# Replacements in a minibinder against nicotinamide-nucleotide amidase

The target is nicotinamide-nucleotide amidase from Bacteroidota.

Target sequence: MPSKLILDCSKTLKKRGLTIAFAESATAGRLASEFSLCPDSGGMLKGGLVCYDAQVKECVLGVDPGLIQQFTPESEEVTRELAFRLRDLISSDIQVAVTGLTTPGGSETPQKPVGTIFIHILIKDRSVAIRKVFEGSPEQIVLSAADLAAKTIMGELETM

Starting binder sequence: PELIPHPTPEEPGRTVLVYDLDLGRTREARVAWVDDDGDVFLVFRGDDPNTVFMLDPPIYEAN

Predicted complex (target, then binder):
């Protein structure tokens, strides 16, 4: 069952006639999946891409390999580019891109520990860049990222 | 860290200094708003004003 934040976000999007799409690396489709479980999800959910491997980011979304080499696949800069590239791929009003580290054994550093999630949200001509370190299991980190995206979208829409 | 309230449309937001962990340097920002959970949304000087940032770990002032 989707969280209350995701249910409320879905209702807000439908009420405003807005659609959403996802570019997901570390969350591997879980954000789109949680939104799909909302009542009448076809009224707002357009789809998404699981761009887990860097080659998918490069070949399907057209992200410059040099950007990935410079900043790593888990970074604000790559996450922003995923969101912009997704907008070109899937016609939607809101694009959400997510990268990050949910398990050990990747690119973690003291400044980018396991639990670090980057989210980039495009809402019309505004964007929100998020870097947050979550705690918990990999699934808890993923679900926390989904909730933060939903909360942020509703907060942004209230200021528009 | 203590955060300032969301500015009104005609009042300037508090200017803060933020250490950007990804860039390894301090940047000047204005607080655009603070949500009900205390998360602070910033607009950095010199950036597109339509882009806001929420950064955790907390905001730091430079010494």
């Amino acid at each position: 069952m989707p969280s209350k934040l995701i249910l409320d976000c879905s209702k807000t999007l439908k009420k405003r006639g807005l659609t959403i799409a996802f570019a997901e690396s570390a969350t591997a489709g879980r954000l789109a999946s949680e939104f799909s479980l909302c009542p009448d999800s076809g009224g707002m959910l357009k789809g998404g891409l699981v761009c887990y491997d860097a080659q998918v980011k490069e070949c399907v979304l057209g992200v410059d390999p040099g950007l990935i080499q410079q900043f790593t696949p888990e970074s604000e800069e790559v996450t922003r580019e995923l969101a912009f590239r997704l907008r070109d791929l899937i016609s939607s009003d809101i694009q959400v891109a997510v990268t990050g580290l949910t398990t050990p054994g990747g690119s973690e550093t003291p400044q980018k520990p396991v639990g670090t999630i980057f989210i980039h949200i495009l809402i019309k001509d505004r964007s929100v860049a998020i870097r947050k370190v979550f705690e918990g299991s990999p699934e808890q980190i993923v679900l926390s990222a989904a909730d933060l995206a939903a909360k942020t979208i509703m907060g942004e829409l209230e200021t528009m | 860290p203590e955060l300032i309230p969301h500015p009104t449309p005609e009042e300037p937001g508090r200017t803060v200094l933020v250490y950007d962990l990804d860039l390894g340097r301090t940047r000047e920002a204005r607080v655009a708003w603070v949500d009900d959970d205390g998360d602070v949304f910033l607009v950095f000087r010199g950036d597109d004003p339509n882009t806001v940032f929420m950064l955790d770990p907390p905001i730091y002032e430079a010494n």

Every structure and every effect on binding described here comes from computation, not experiment.

## Trial 1: F53→V

Q: F53, on the binder's fourth strand, rests against target E76 and A129. Is F53→V predicted to enhance binding?

A: Yes, predicted binding improves. V53 only grazes A129, but binder W33 gains contacts with target G155 and T159 and a hydrogen bond to E156. Valine favors strand conformations and may help the binder seat itself. This variant becomes the template, the best design so far, on which further replacements are made.

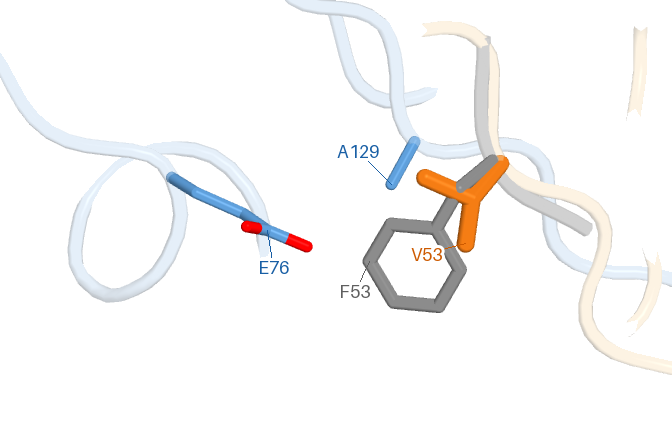
F53→V beside target E76 and A129, with the old side chain gray, the new one orange and target residues blue. The close-ups each come from a single predicted structure, whose polar contacts are dashed; only those that persist from model to model count as bonds in the text.

## Trial 2: L55→E

Q: Binder loop residue L55 lightly brushes target R131. Should I expect L55→E to boost binding?

A: Yes, a boost is predicted. E55 also just brushes R131, while binder V52 gains contact with target E156. An acid may suit the arginine's surroundings better than leucine does, although no salt bridge appears. E55 joins the template.

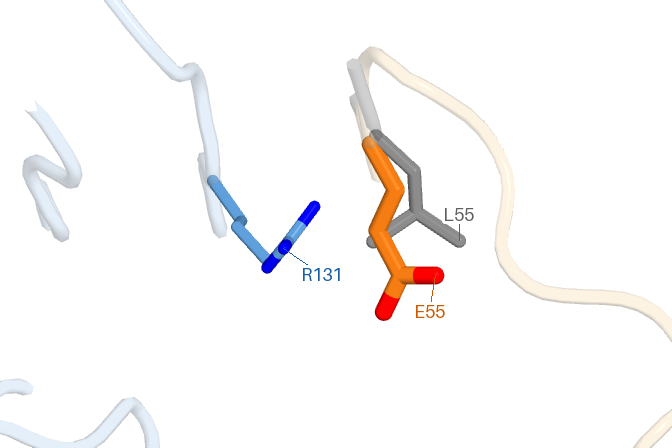
L55→E beside target R131.

## Trial 3: W33→R and V52→N

Q: W33, on the binder's second strand, lies against target helix residues T152, G155, E156 and T159, hydrogen-bonding to E156. V52, on the fourth, contacts target R126, V128 and E156 and pairs its backbone with S127 and A129. How would you describe the impact of W33→R with V52→N?

A: Strongly negative, by prediction. The binder cannot be placed reliably on the target. Exchanging two hydrophobic side chains for polar ones probably removes important packing, but this trial alone cannot divide the blame. The template stands.

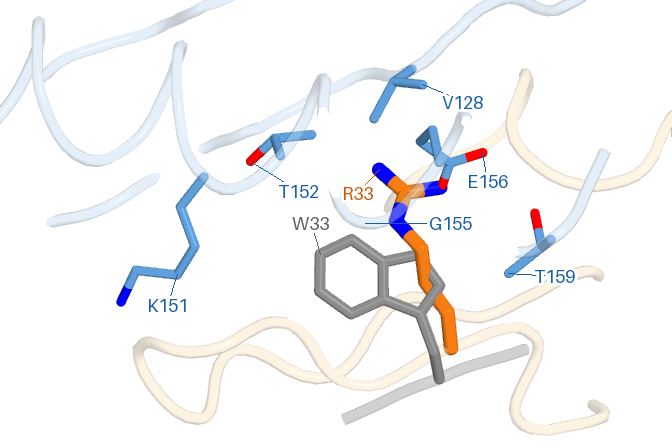
W33→R, with the variant laid onto the template's pose, near target V128, T152, G155, E156 and T159.

## Trial 4: W33→R

Q: Binder W33 covers the target helix from T152 to T159. Weaker or stronger: the binder with W33→R alone?

A: Neither; modelled binding is about the same. R33 touches target G155 and forms a salt bridge with E156, while binder F41 and V52 lose contact with target I130 and E156, respectively. The charge pair may offset the lost packing. This points to V52→N, alone or in combination, as the trouble in trial 3. The template keeps W33.

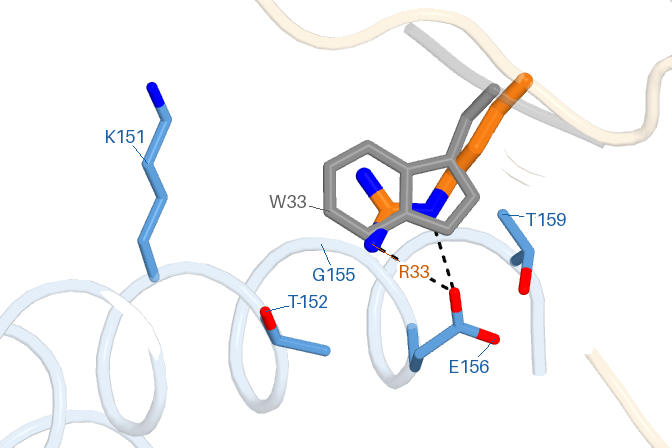
W33→R beside target K151, T152, G155, E156 and T159.

## Trial 5: V52→A

Q: The side chain of binder V52 nestles among target R126, V128 and E156. Does V52→A make the binder stickier?

A: No, it is predicted to be less sticky. A52 keeps the backbone hydrogen bonds to target S127 and A129 but loses the packing. Binder W33 also loses its hydrogen bond to target E156, though binder T51 gains one to S127. Backbone pairing apparently needs support from a side chain that fills this space. V52 stays.

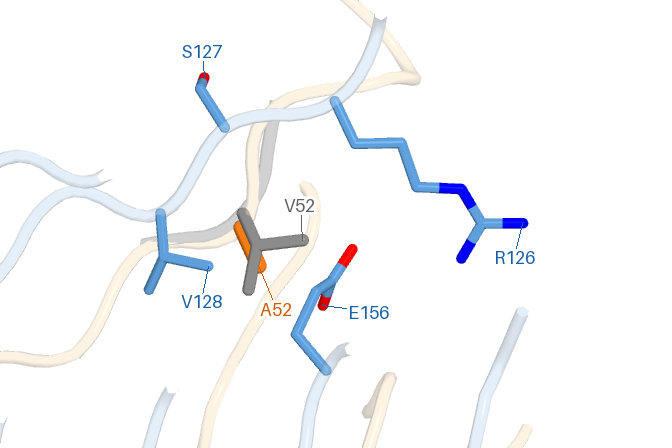
V52→A among target R126, S127, V128 and E156.

## Trial 6: Y60→R

Q: Y60 sits in a binder loop and makes no lasting contact with the target. Would the Y60→R variant bind better or worse than the template?

A: Worse, by prediction. R60 makes no lasting contact either, and binder V52 loses touch with target E156. The effect may be indirect, since nothing at position 60 itself explains it. Y60 stays.

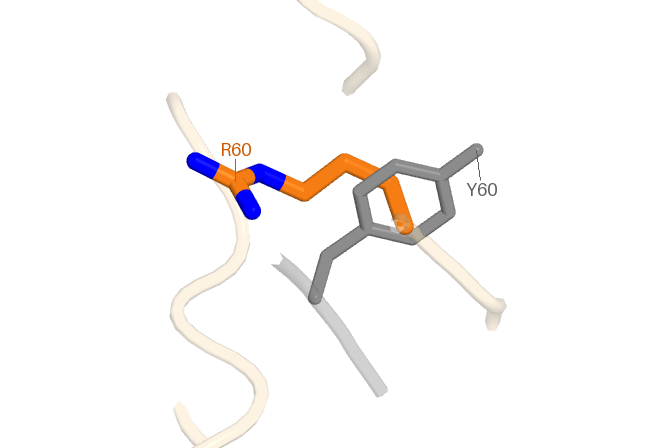
Y60→R, with no target residue near enough to be drawn.

## Trial 7: V52→K and M54→Q

Q: Binder V52 contacts target R126, V128 and E156. M54, on the same strand, lies against target I130, K132 and L148 and pairs its backbone with A129 and R131. Does V52→K with M54→Q enhance binding?

A: No, it greatly reduces predicted binding, and no dependable bound arrangement emerges. Polar side chains probably suit the hydrophobic patch of target V128, I130 and L148 poorly, though the two effects cannot be separated. Neither replacement is kept.

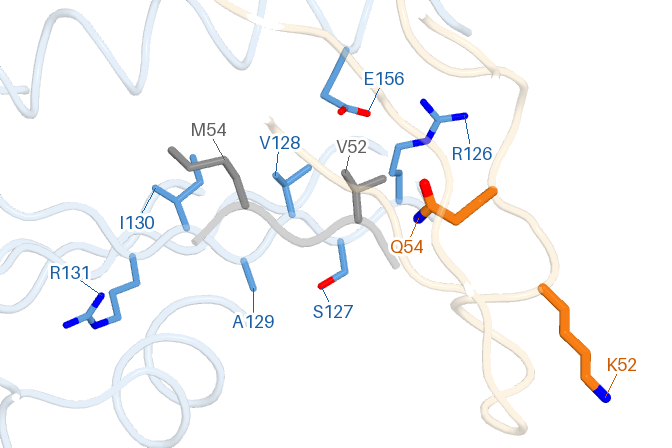
V52→K and M54→Q, with the variant laid onto the template's pose, along target R126 to R131 and E156.

## Trial 8: T51→A

Q: T51, on the binder's fourth strand, makes only glancing contact with target S127. Should I expect T51→A to boost binding?

A: No, expect a steep decline. The binder's modelled position becomes uncertain. So light a contact does not explain this; perhaps alanine, a poor strand former, unsettles the strand that pairs with the target. T51 stays.

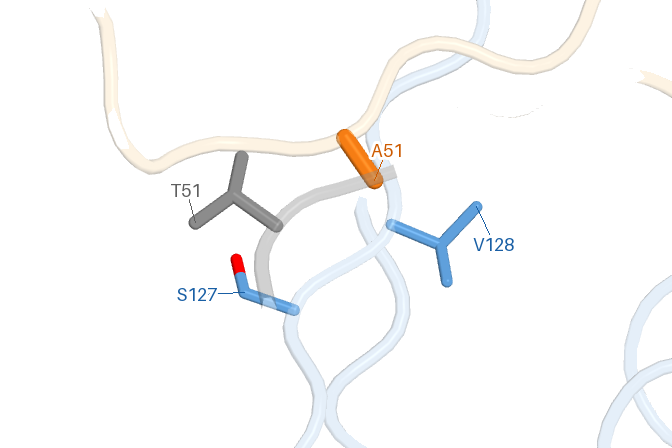
T51→A beside target S127 and V128.

## Trial 9: D35→E

Q: D35, on the binder's second strand, touches target helix residue K151 and forms a salt bridge with it. How would you describe the impact of D35→E?

A: Strongly negative, the prediction says. E35 still touches K151, but the salt bridge is gone. Binder W33 loses its contact with target T152 and its hydrogen bond to E156, and binder V52 also parts from E156. New contacts from binder N50 and T51 to target R126 and S127 do not compensate. The extra methylene probably misplaces the charge. D35 stays.

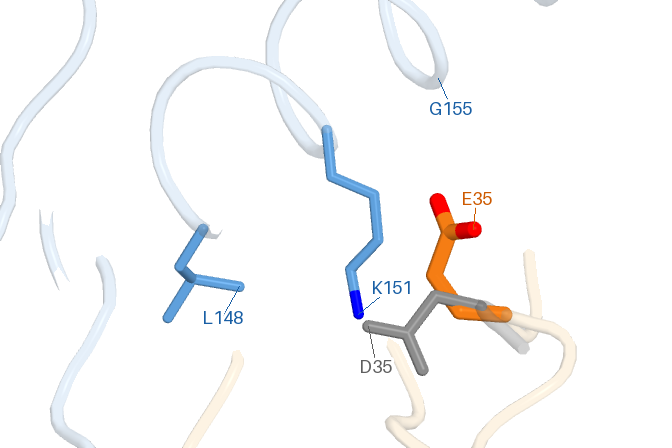
D35→E beside target L148, K151 and G155.

## Trial 10: T51→L

Q: Binder T51 just skims S127 on the target's strand. Weaker or stronger: the binder with T51→L?

A: Neither; computed binding hardly moves. L51 settles against S127 without evident benefit. Threonine's hydroxyl therefore seems dispensable, and its loss is unlikely to explain the alanine result. The template keeps T51.

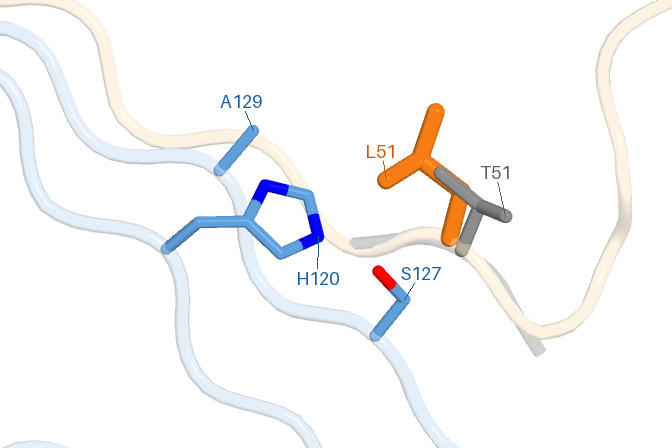
T51→L near target H120, S127 and A129.

## Trial 11: P12→V and P57→V

Q: Both prolines lie in binder loops. P12 has no persistent target contact, while P57 touches target V133 and makes a backbone hydrogen bond to R131. Do P12→V and P57→V together make the binder stickier?

A: Yes, it is predicted to be stickier. Neither valine contacts the target steadily, and binder D56 loses its backbone pairing with R131, so the contacts do not explain the gain. Removing a proline may let a loop relax, but neither replacement can take the credit alone. Both join the template.

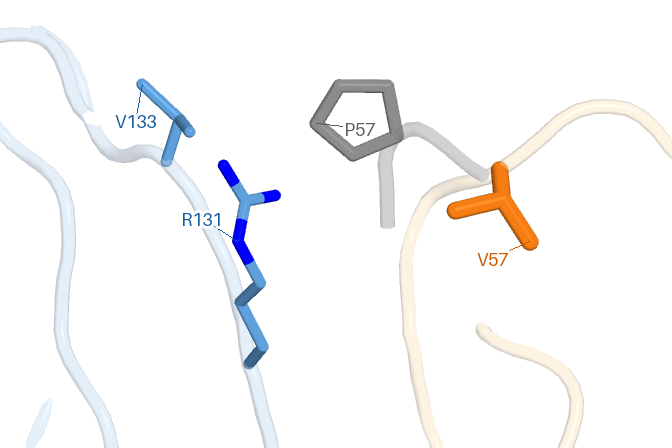
P57→V near target R131 and V133.

## Trial 12: N50→H and M54→S

Q: Binder loop residue N50 pairs its backbone with target S127. Binder M54 pairs with target A129 and R131 and leans on I130, K132 and L148. Would the variant with N50→H and M54→S bind better or worse than the template?

A: Far worse, by prediction, with no trustworthy placement on the target. Serine is probably too small and polar to replace methionine's packing, although H50 may also contribute. The template stands.

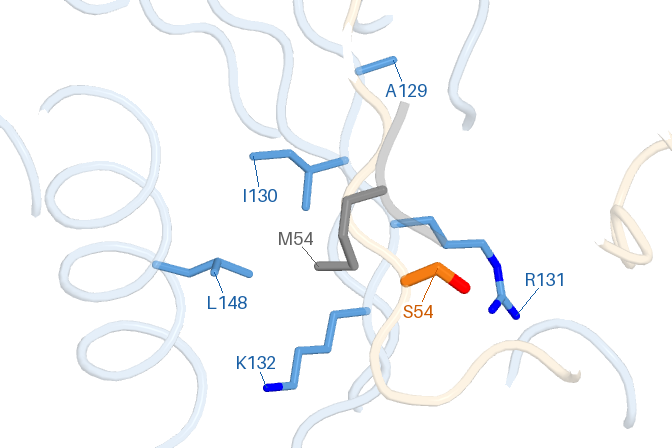
M54→S beside target A129 to K132 and L148.

## Trial 13: T51→D

Q: Binder strand residue T51 has only slight contact with target S127. Does T51→D enhance binding?

A: No, predicted binding is essentially unaltered. D51 touches S127 just as lightly. Aspartate is also a poor strand former, which weakens that explanation for alanine. The position may simply need more than a methyl group, for reasons the contacts do not show. T51 stays.

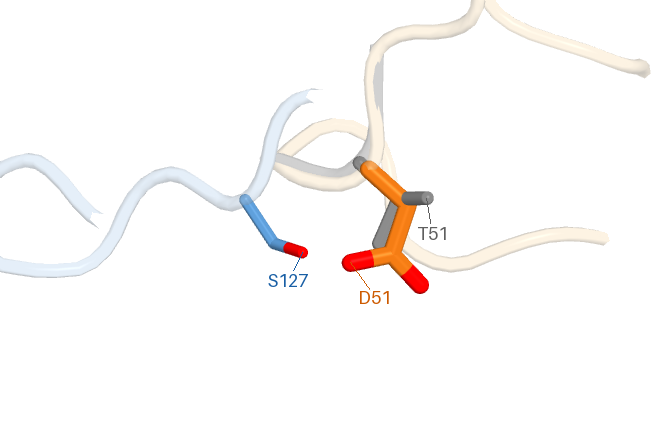
T51→D beside target S127.

## Trial 14: V53→M

Q: V53, on the binder's fourth strand, grazes target A129. Should I expect V53→M to boost binding?

A: No, expect a decline. M53 brushes target E76 and A129. Binder E55 gains packing against target R131, while binder D39 loses its packing against K132. Both methionine and phenylalanine reach E76 yet trail valine, suggesting that a compact, branched side chain matters more here than reach. V53 stays.

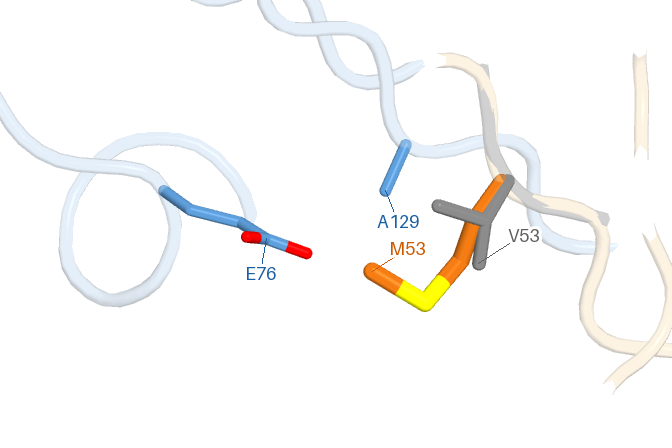
V53→M beside target E76 and A129.

## Trial 15: D36→E and N50→H

Q: In the binder's loops, D36 forms a salt bridge with target K151, and N50 pairs its backbone with target S127. How would you describe the impact of D36→E with N50→H?

A: Strongly negative, as modelled, and the complex is too uncertain for contacts to be read. A longer acid might disturb the charge pairing at K151. N50→H now appears in two much poorer variants, but neither isolates it. The template stands.

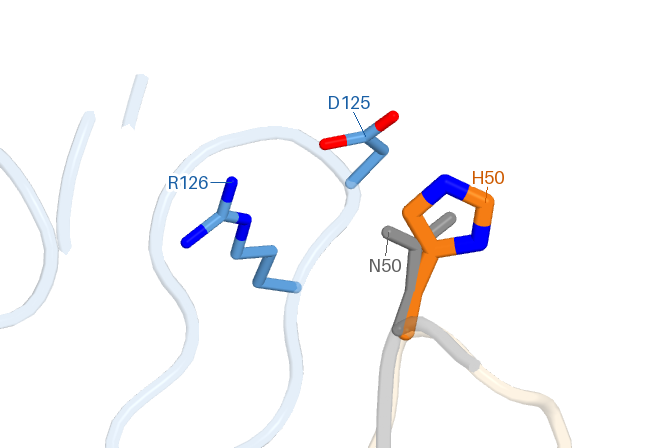
N50→H near target D125 and R126.

## Trial 16: N50→W and V52→F

Q: Binder N50 and V52 both hydrogen-bond to the target strand's backbone, and V52 fits against target R126, V128 and E156. Weaker or stronger: the binder with N50→W and V52→F?

A: Much weaker, by prediction, with no well-defined binding mode. Bulky aromatic rings may keep the strands from pairing, though either replacement could be responsible. Neither is kept.

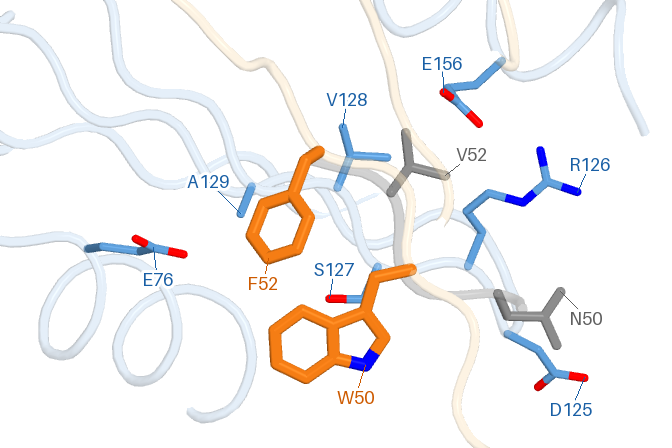
N50→W and V52→F, with the variant laid onto the template's pose, near target E76, D125 to A129 and E156.

## Trial 17: E55→D

Q: In the template, binder loop residue E55 lies near the like charge of target E76. Would the E55→D variant bind better or worse?

A: Neither; it is expected to bind about the same. D55 lies against target R131 and forms a salt bridge with it. Either acid seems to serve, perhaps because a salt bridge must repay the cost of shedding water. E55 stays.

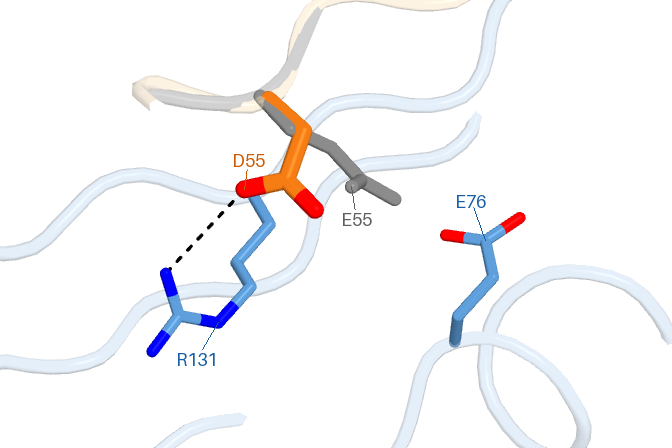
E55→D near target E76 and R131.

## Trial 18: D22→R

Q: Binder loop residue D22 has no steady target contact in the template, though in the starting design it lies near negatively charged target E77. Does D22→R make the binder stickier?

A: Yes, the prediction is stickier. R22 lightly touches target E76 and E77. Binder L21 now rests on target R131, binder E55 makes a backbone hydrogen bond to R131, and binder D56 hydrogen-bonds to the backbone of target V133. Reversing the charge probably draws this loop toward the acidic pair. R22 joins the template.

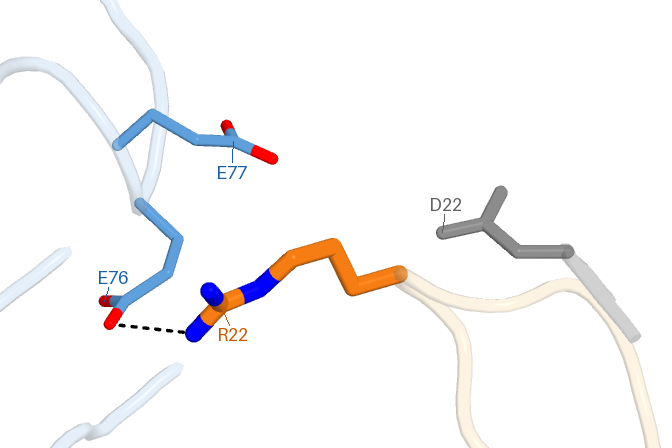
D22→R near target E76 and E77, with the earlier binder laid onto the new pose.

## The design with P12→V, D22→R, F53→V, L55→E and P57→V

The variant from trial 18 is the best overall. It is predicted to bind far better than the starting design, and its interface is modelled with confidence.

Final binder sequence: PELIPHPTPEEVGRTVLVYDLRLGRTREARVAWVDDDGDVFLVFRGDDPNTVVMEDVPIYEAN

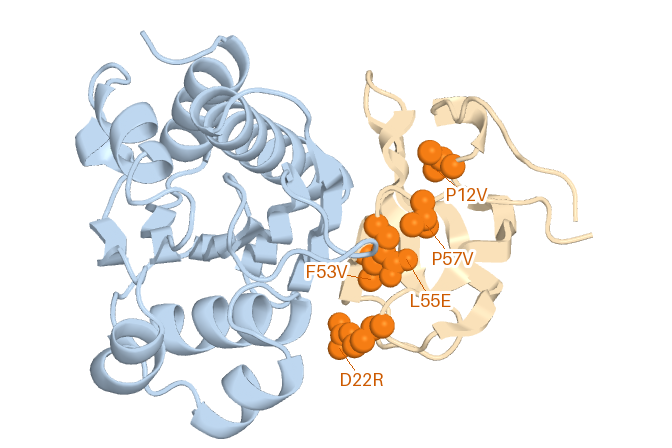
The whole final complex, with the target pale blue, the binder pale orange and side chains that differ from the start as orange spheres.

## What this target wants from a binder

The predictions favor a binder strand that pairs with target S127, A129 and R131 through the backbones of binder positions 50, 52 and 54. Hydrophobic side chains support that pairing, with binder V52, M54 and F41 together covering target V128, I130 and L148. Between positions 52 and 54, compact valine does better than phenylalanine or methionine.

Against the target helix, binder position 33 can offer either tryptophan's broad packing or arginine's salt bridge to target E156. Binder D35 and D37 pair with target K151, and binder D39 with target K132. The predictions also favor an acid at binder position 55, near target R131, and arginine at position 22, facing target E76 and E77. Valines at binder positions 12 and 57 help when introduced together, and position 51 accepts threonine, leucine or aspartate.

In the binder, the predictions argue against alanine at 51 or 52, glutamate at 35 and arginine at 60. Polar residues at 52 or 54, rings at 50 or 52, and glutamate at 36 also look best avoided, although that evidence comes only from paired replacements.